Interviewer: A phenylalanine flanked by glutamates marks this largely helical site on a DUF488 domain-containing protein from Magnetospirillum sp. ME-1. The binder is a nanobody, numbered sequentially along its chain.

The target is: MLTASWYTKLPDTCQVIGISRGTPRGMAKGYRQYKALAPGPWFRTANEEEYIERYFGEILGRLDPVQVVADLMSMAGGKTPTLVCYERPGGADWCHRAMVSLWLQQHLGIEVPEYGHDGFGLGHVMLPPLLRG

The starting binder is: QVQLVESGGGLVQAEGSLRLSCLVSGDVRSLDIIGWYRQAPGKQREFVARIMVVDKIKYADSVRGRFTISKDNSKKTLYLQMGSLQPEDTAVYYCRLPFGEEYWGQGTQVTVSS

This is the structural model for those sequences.
């Protein structure tokens, strides 16, 4: 399982699964959506601390991580599930996809890195600064 | 449907200790973010302590070193161990889950006598 941005060029072995509230305009078909991992309507106005609280409390706190993995593997149809949102790696941005990576590390010991990067969970390149060691 | 029930409050002498509990029931899978707030008479509700993921714990400056927050995910229970209590700690103590509608308990009264 991997994370990436919507705009990352991914190999055919990856199944793109959107976890943002929307999808890019004109995006080619072949992606899936798993909206249970999308942030709530507060995503535009929340600061980093509030976003972390709400995402872990409202979104992840209601989900069963075993069931989420089962759903994502089923959606991927034998490909690698690749969770995507808009933020690109290599800038100052962070993304909730890194919080999913941390959540799966904590509850299941699963490694979910960003495509093209080695870090996962606490070492994920898109992790909010407030959650870094 | 999430319900929070605080307990463990009471009357205690200064320098005493109390342990508060918050039982969480309903549609909640884990307590990855949960915390304590308090409200003294005539004051606004204020932050006391919060557990975030990966054991990131935050305390209000006024309680750091005296209070310890902990949780038991299997029992869906949040705890606040309060030591070296002072009259200024007198308040109704609430647990909080940061959902969109924000869930609060009914509160438990802590009274610290001099």
């Amino acid at each position: 399982m991997l994370t990436a941005s919507w705009y990352t060029k991914l190999p055919d072995t990856c199944q793109v699964i959107g976890i943002s509230r929307g999808t890019p305009r004109g995006m080619a078909k072949g992606y899936r959506q798993y909206k249970a991992l999308a942030p709530g309507p507060w995503f535009r106005t929340a600061n980093e601390e509030e976003y972390i609280e709400r995402y872990f409390g409202e979104i992840l706190g209601r989900l069963d991580p075993v069931q989420v993995v089962a759903d994502l593997m089923s959606m991927a149809g034998g490909k690698t599930p690749t969770l995507v949102c808009y933020e690109r790696p290599g800038g100052a941005d962070w993304c909730h996809r890194a919080m999913v990576s941390l959540w799966l590390q904590q509850h299941l010991g699963i490694e979910v890195p960003e495509y093209g990067h080695d870090g996962f969970g606490l070492g994920h390149v898109m992790l909010p600064p407030l959650l870094r060691g | 449907q999430v319900q929070l029930v605080e307990s463990g409050g009471g009357l205690v002498q200064a320098e005493g200790s109390l342990r508060l509990s918050c039982l969480v029931s309903g549609d909640v899978r884990s307590l990855d973010i949960i915390g304590w707030y308090r409200q003294a008479p005539g004051k606004q509700r204020e932050f006391v302590a919060r557990i975030m993921v990966v054991d990131k714990i935050k305390y209000a400056d006024s309680v750091r070193g005296r209070f310890t927050i902990s949780k038991d995910n299997s029992k869906k229970t949040l705890y606040l161990q309060m030591g070296s209590l002072q009259p200024e700690d007198t308040a109704v103590y609430y647990c909080r889950l940061p959902f969109g509608e924000e869930y609060w308990g009914q509160g438990t009264q802590v009274t610290v006598s001099s």

Designer: Every structure and every shift in binding here is computed, not measured.

Interviewer: The binder's Asp27, in CDR1, grazes the target's Arg62. Is D27N predicted to strengthen binding?

Designer: No, it stays roughly where it was, so the starting design stands. Asn27 also grazes Arg62, and the binder's Phe99 now rests against that arginine. The charge at 27 seems dispensable.

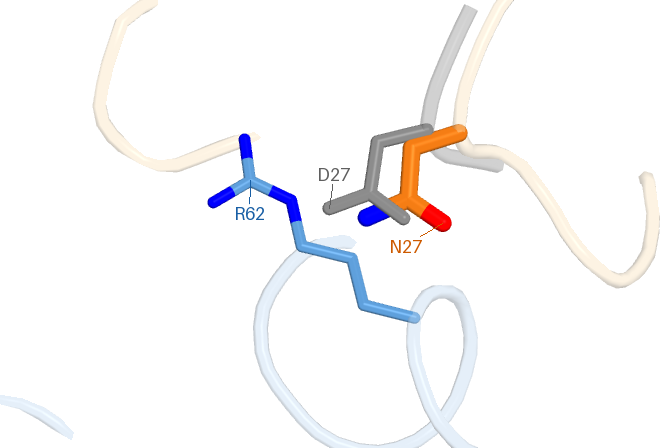
D27N beside Arg62, with the old side chain gray, the new one orange and target residues blue. Here and below, any dashes link polar atoms that lie close in one sampled model; some don't hold up in repeat predictions, and the text doesn't count them.

Interviewer: Ile33, also in CDR1, lies against the target's Glu53 and Phe56. Would you expect I33G to loosen the hold?

Designer: Yes, sharply, and no reliable bound structure emerges. Glycine probably leaves a gap against the helix and makes the backbone more flexible.

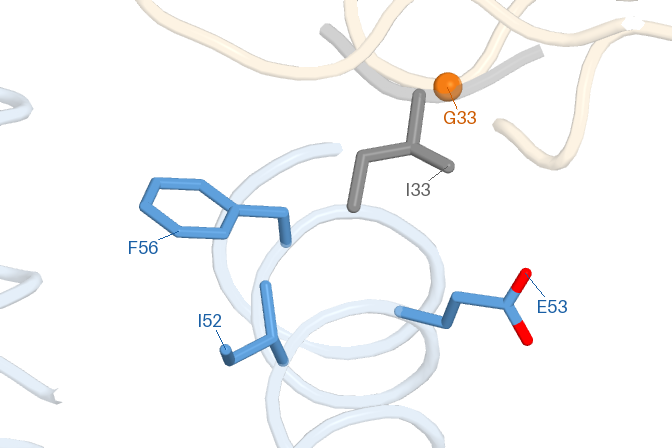
I33G near the target's Ile52, Glu53 and Phe56.

Interviewer: Val54 in CDR2 touches the target's Leu102, Gln106 and Leu122. How does predicted binding shift, if at all, with V54K?

Designer: Far downward, with no dependable placement of the binder. A long, charged side chain likely suits this leucine-lined patch poorly.

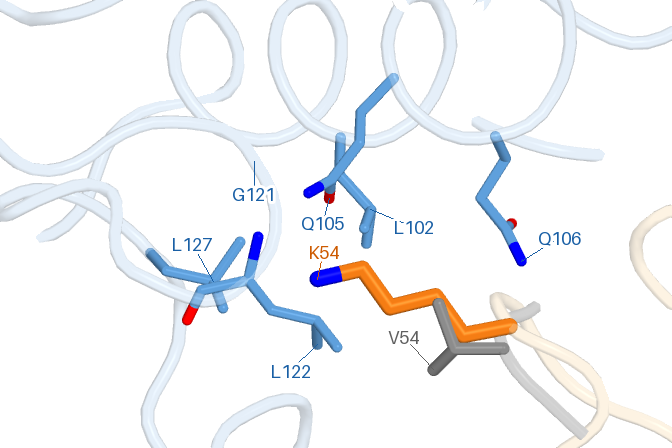
V54K laid onto the earlier design's pose, near target residues including Leu102, Gln106 and Leu122.

Interviewer: Gly100 in CDR3 hydrogen-bonds through its backbone to the target's Glu58. Is predicted binding preserved, improved or reduced following G100Q?

Designer: Improved, making this the best design so far. Gln100 bonds to the backbone of the target's Gly57, perhaps anchoring the loop better. That comes despite the binder's Arg29 losing the target's Gly61 and Arg62, and its Val53 losing Leu131.

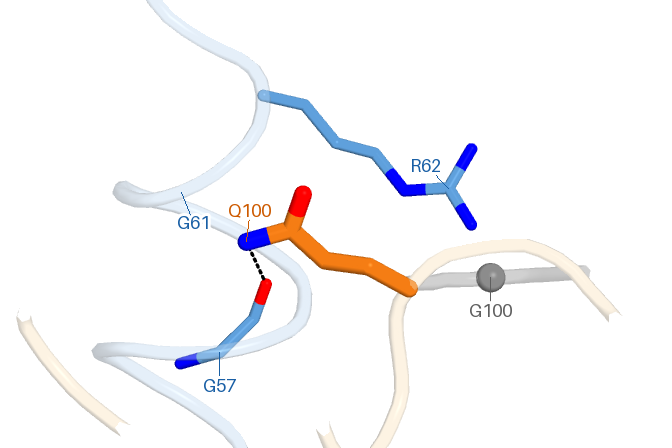
G100Q near the target's Gly57, Gly61 and Arg62, with the old binder laid onto the new pose.

Interviewer: Leu31 in CDR1 has no stable contact with the target. Does L31M strengthen modelled binding?

Designer: Yes, and it is carried forward with G100Q. Met31 makes no stable contact either, so the contacts don't explain the gain.

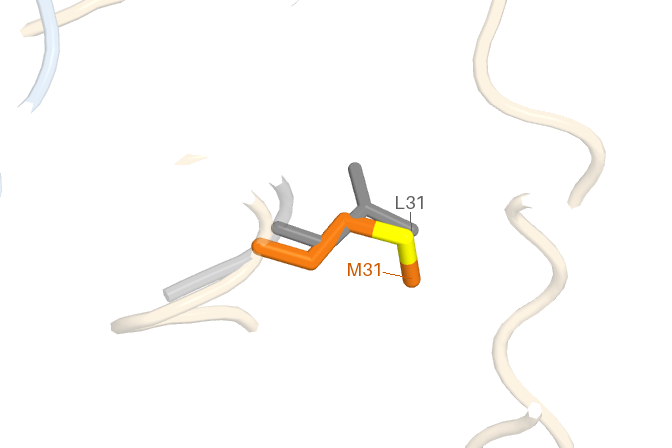
L31M, with no target residue close enough to draw.

Interviewer: Val54 now rests on the target's Leu102 and Leu122. Would you expect V54I to loosen the hold?

Designer: Yes, it loosens. Ile54 keeps both leucines and adds Leu131, but the binder's Lys56 loses its hydrogen bond to the backbone of the target's Arg132. Even one extra carbon may crowd this spot.

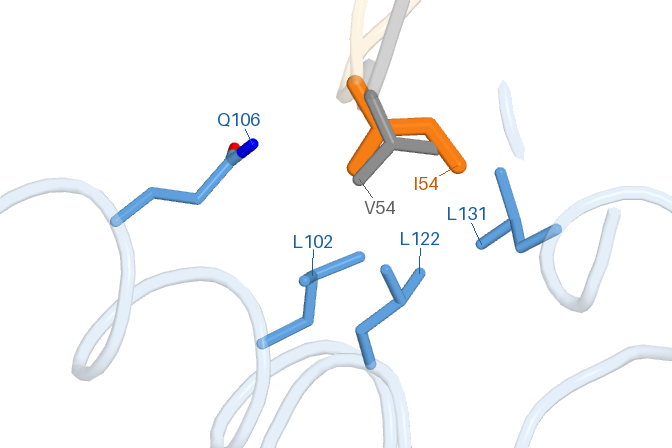
V54I among the target's Leu102, Gln106, Leu122 and Leu131.

Interviewer: Pro98 in CDR3 now just brushes the target's Gly57. Which way does P98F move predicted binding, if at all?

Designer: Upward, so it joins G100Q and L31M in the best design so far. Phe98 lies across the target's Glu53, Gly57 and Glu58, plausibly covering the helix surface that glycine leaves open. The binder's Arg96 gains a salt bridge to Glu53, Met52 reaches Glu49, and Gln100 forms a backbone-to-backbone bond with Gly57. Arg29 lets go of the target's Leu63 and Asp64.

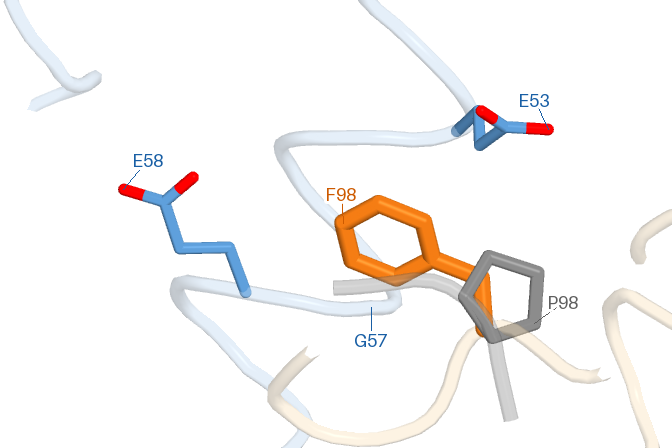
P98F beside the target's Glu53, Gly57 and Glu58.

Interviewer: Asp32 in CDR1 has no lasting target contact at this stage. Is modelled binding preserved, improved or reduced following D32M?

Designer: Greatly reduced. Met32 only skims the target's Phe56, Gln106 and His107, while the binder's Val53 and Val54 gain contacts. None of that explains the drop; aspartate may help shape the loop.

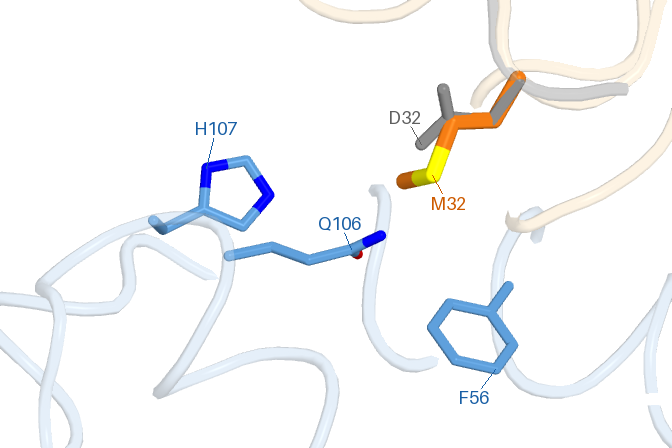
D32M near the target's Phe56, Gln106 and His107.

Interviewer: Ile33 still sits on the target's Glu53 and Phe56. Is I33T predicted to strengthen binding?

Designer: No, it stays about level, and isoleucine remains. Thr33 keeps Glu53 but loses Phe56, while the binder's Arg29 bonds to the target's Leu63 backbone and Phe99 meets Gly61. Threonine branches at its first side-chain carbon, as isoleucine does, which may preserve the fit.

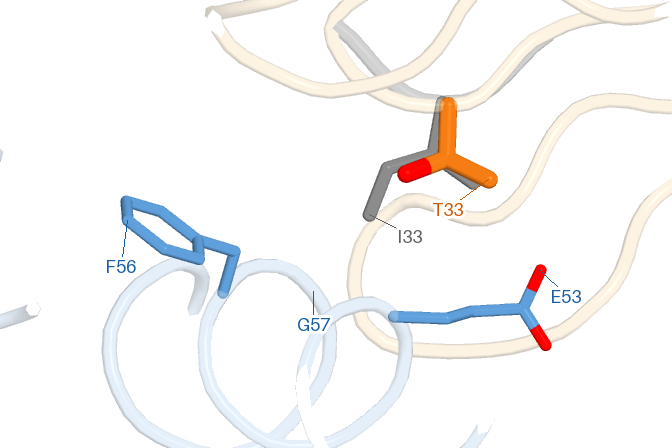
I33T beside the target's Glu53, Phe56 and Gly57.

Interviewer: Would you expect I33Y, replacing that same isoleucine, to loosen the hold?

Designer: Yes, considerably. Tyr33 touches the target's Ile52 and Glu53 and bonds to the Glu53 backbone, but loses Phe56. The binder's Met52 also parts from Glu49. The ring is probably too bulky here.

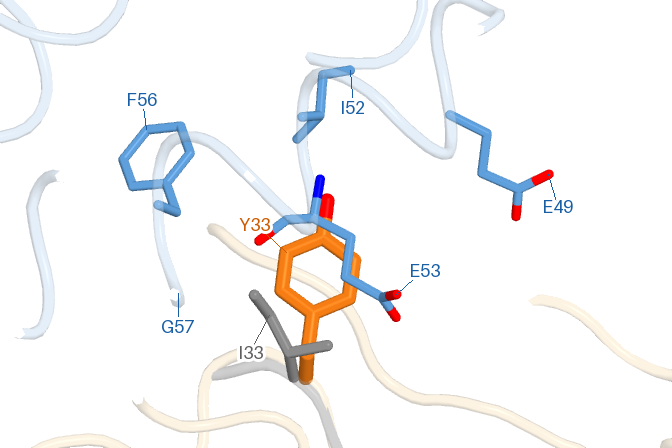
I33Y near target residues including Ile52, Glu53 and Phe56.

Interviewer: Back to Val54, against the target's Leu102 and Leu122. How does predicted binding respond to V54R?

Designer: It falls steeply, with no trustworthy complex. Alongside lysine and isoleucine, this suggests the patch wants something small and nonpolar.

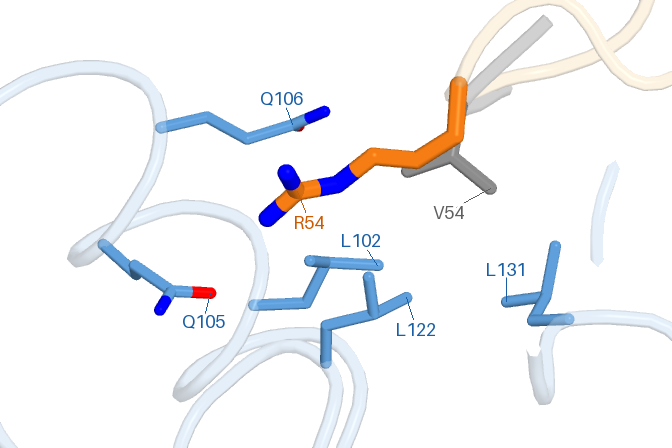
V54R laid onto the earlier design's pose, near target residues including Leu102, Leu122 and Leu131.

Interviewer: Take Ile33 again, on the target's Glu53 and Phe56. Is computed binding preserved, improved or reduced following I33E?

Designer: Much reduced. Glu33 presses against Glu53, so two negative charges likely repel. The Phe56 contact goes, as does the one between the binder's Met52 and the target's Glu49.

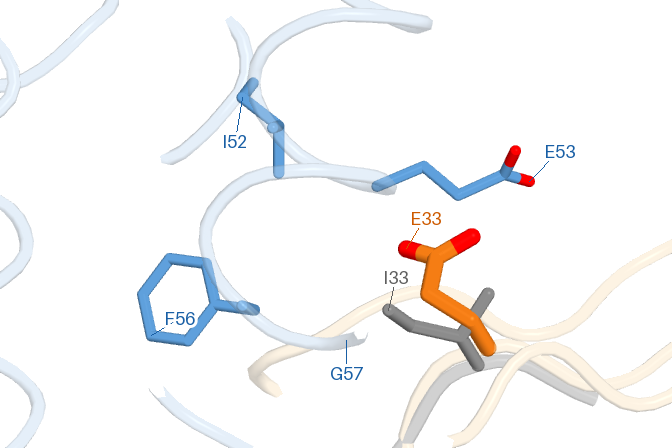
I33E near the target's Ile52, Glu53, Phe56 and Gly57.

Interviewer: Arg96 in CDR3 forms a salt bridge with the target's Glu53. Does R96V strengthen predicted binding?

Designer: No, it gets far weaker, and the binder finds no convincing position. Valine has neither the reach nor the charge to pair with Glu53, which probably accounts for it.

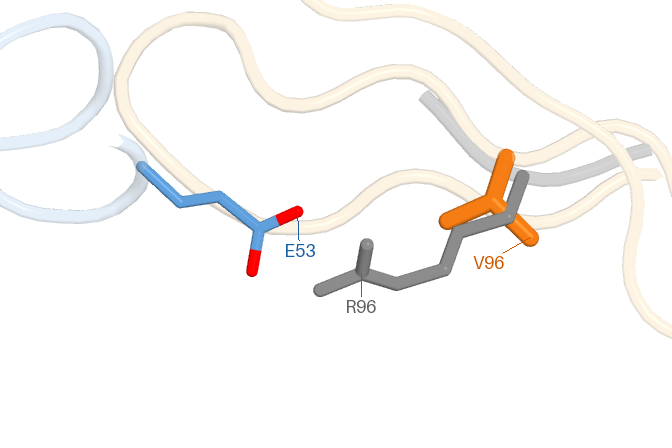
R96V near the target's Glu53.

Interviewer: I33L swaps the isoleucine on the target's Glu53 and Phe56 for its isomer. Would you expect a looser hold?

Designer: Yes, it loosens. Leu33 touches both residues, and the binder's Arg29 and Phe99 gain the same contacts as in the threonine mutant. The contacts alone don't explain the loss, but leucine branches farther out, so shape may matter more than greasiness.

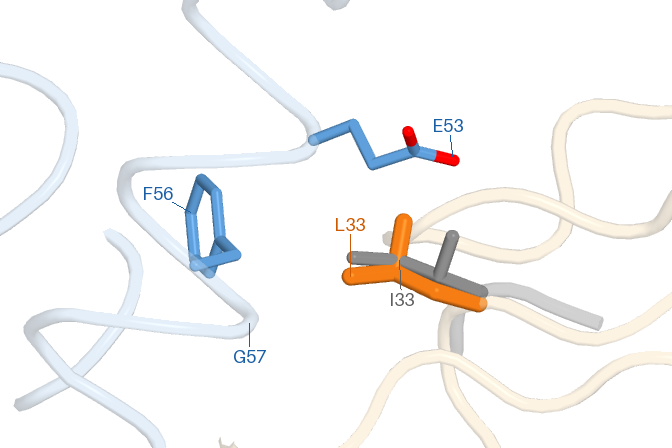
I33L beside the target's Glu53, Phe56 and Gly57.

Interviewer: Phe99 in CDR3 lightly touches the target's Gly57 and Gly61. Can you tell me how predicted binding shifts with F99M?

Designer: It shifts downward. Met99 skims Gly57 and Glu58. The binder's Ile33 loses Phe56, Val53 loses Leu131, and Gln100 loses its backbone bond to Gly57. The ring may help seat the binder despite making little contact itself.

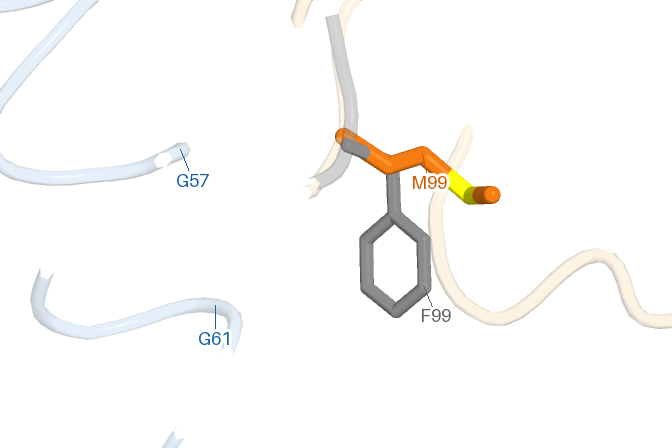
F99M near the target's Gly57 and Gly61.

Interviewer: Phe98 covers the target's Glu53, Gly57 and Glu58. Is modelled binding preserved, improved or reduced following F98K?

Designer: Roughly preserved, so phenylalanine stays. Lys98 lies against Glu58 and forms a salt bridge with it, and the binder's Glu101 pairs with the target's Arg62. Charge pairing seems to make up for the lost ring.

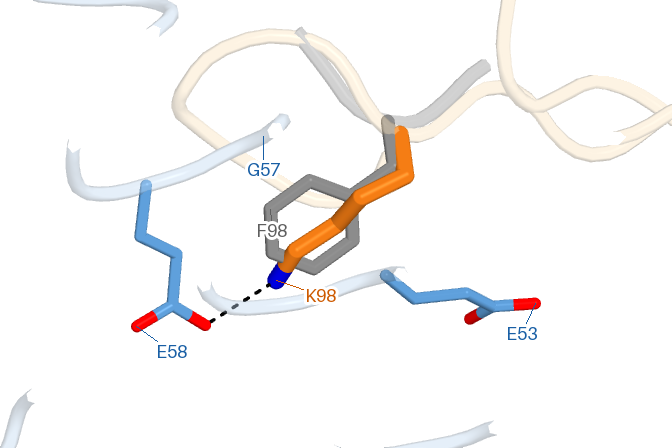
F98K beside the target's Glu53, Gly57 and Glu58.

Interviewer: Is F98D, replacing that same ring, predicted to strengthen binding?

Designer: No, it weakens drastically, leaving no credible bound arrangement. Aspartate is too short to cover the helix and is probably repelled by the target's Glu53 and Glu58.

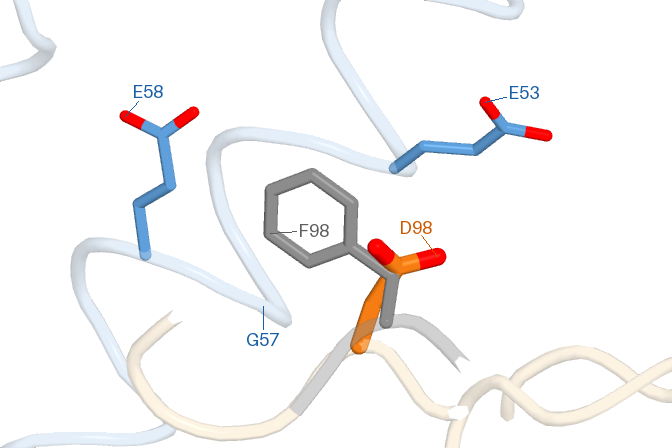
F98D near the target's Glu53, Gly57 and Glu58.

Interviewer: Arg96 still pairs with the target's Glu53. Would you expect R96F to loosen the hold?

Designer: Yes, by a lot. Phe96 makes no consistent target contact. The binder's Arg50 takes over the bridge to Glu53 and Arg29 bonds to the target's Leu63 backbone, but these apparently cannot replace the arginine at 96.

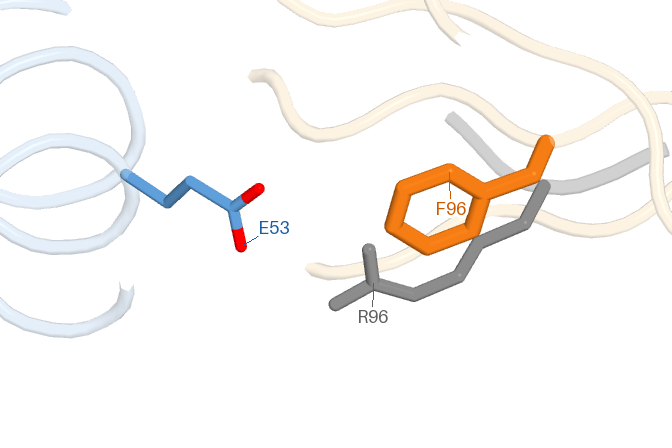
R96F near the target's Glu53.

Interviewer: Which design comes out best overall?

Designer: The mutant carrying L31M, P98F and G100Q. It is predicted to bind far better than the starting design, with a confidently modelled interface.

Its sequence is: QVQLVESGGGLVQAEGSLRLSCLVSGDVRSMDIIGWYRQAPGKQREFVARIMVVDKIKYADSVRGRFTISKDNSKKTLYLQMGSLQPEDTAVYYCRLFFQEEYWGQGTQVTVSS

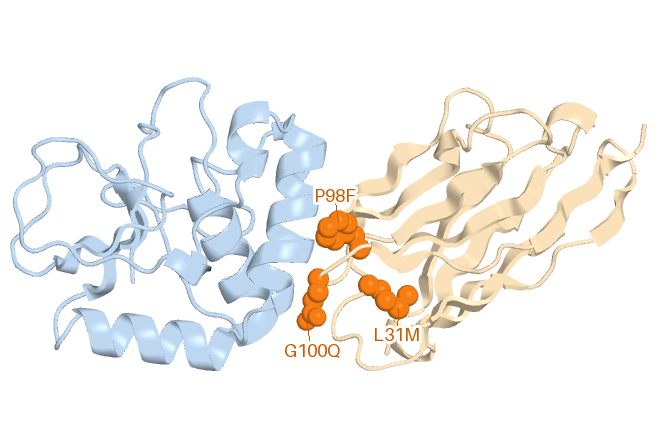
The final complex, target pale blue and binder pale orange, with side chains that differ from the start as orange spheres.

Interviewer: So what does this target want from a binder?

Designer: The predictions favor positive charge facing its acidic helix. The binder's Arg96 pairs with Glu53, while Arg50 and Lys58, which no mutant alters, pair with Glu49. Position 98 suits an aromatic ring over Gly57 or a lysine reaching Glu58, and glutamine at 100 supplies hydrogen bonds to the target's backbone.

Close by, they favor compact side chains: isoleucine or threonine at 33 against Glu53, and valine at 54 against Leu102 and Leu122. Met31, Asp32 and Phe99 are also preferred, though their roles look indirect.

They disfavor negative charge at 33 or 98, glycine, leucine or tyrosine at 33, anything bulkier or positively charged at 54, and a nonpolar replacement for Arg96.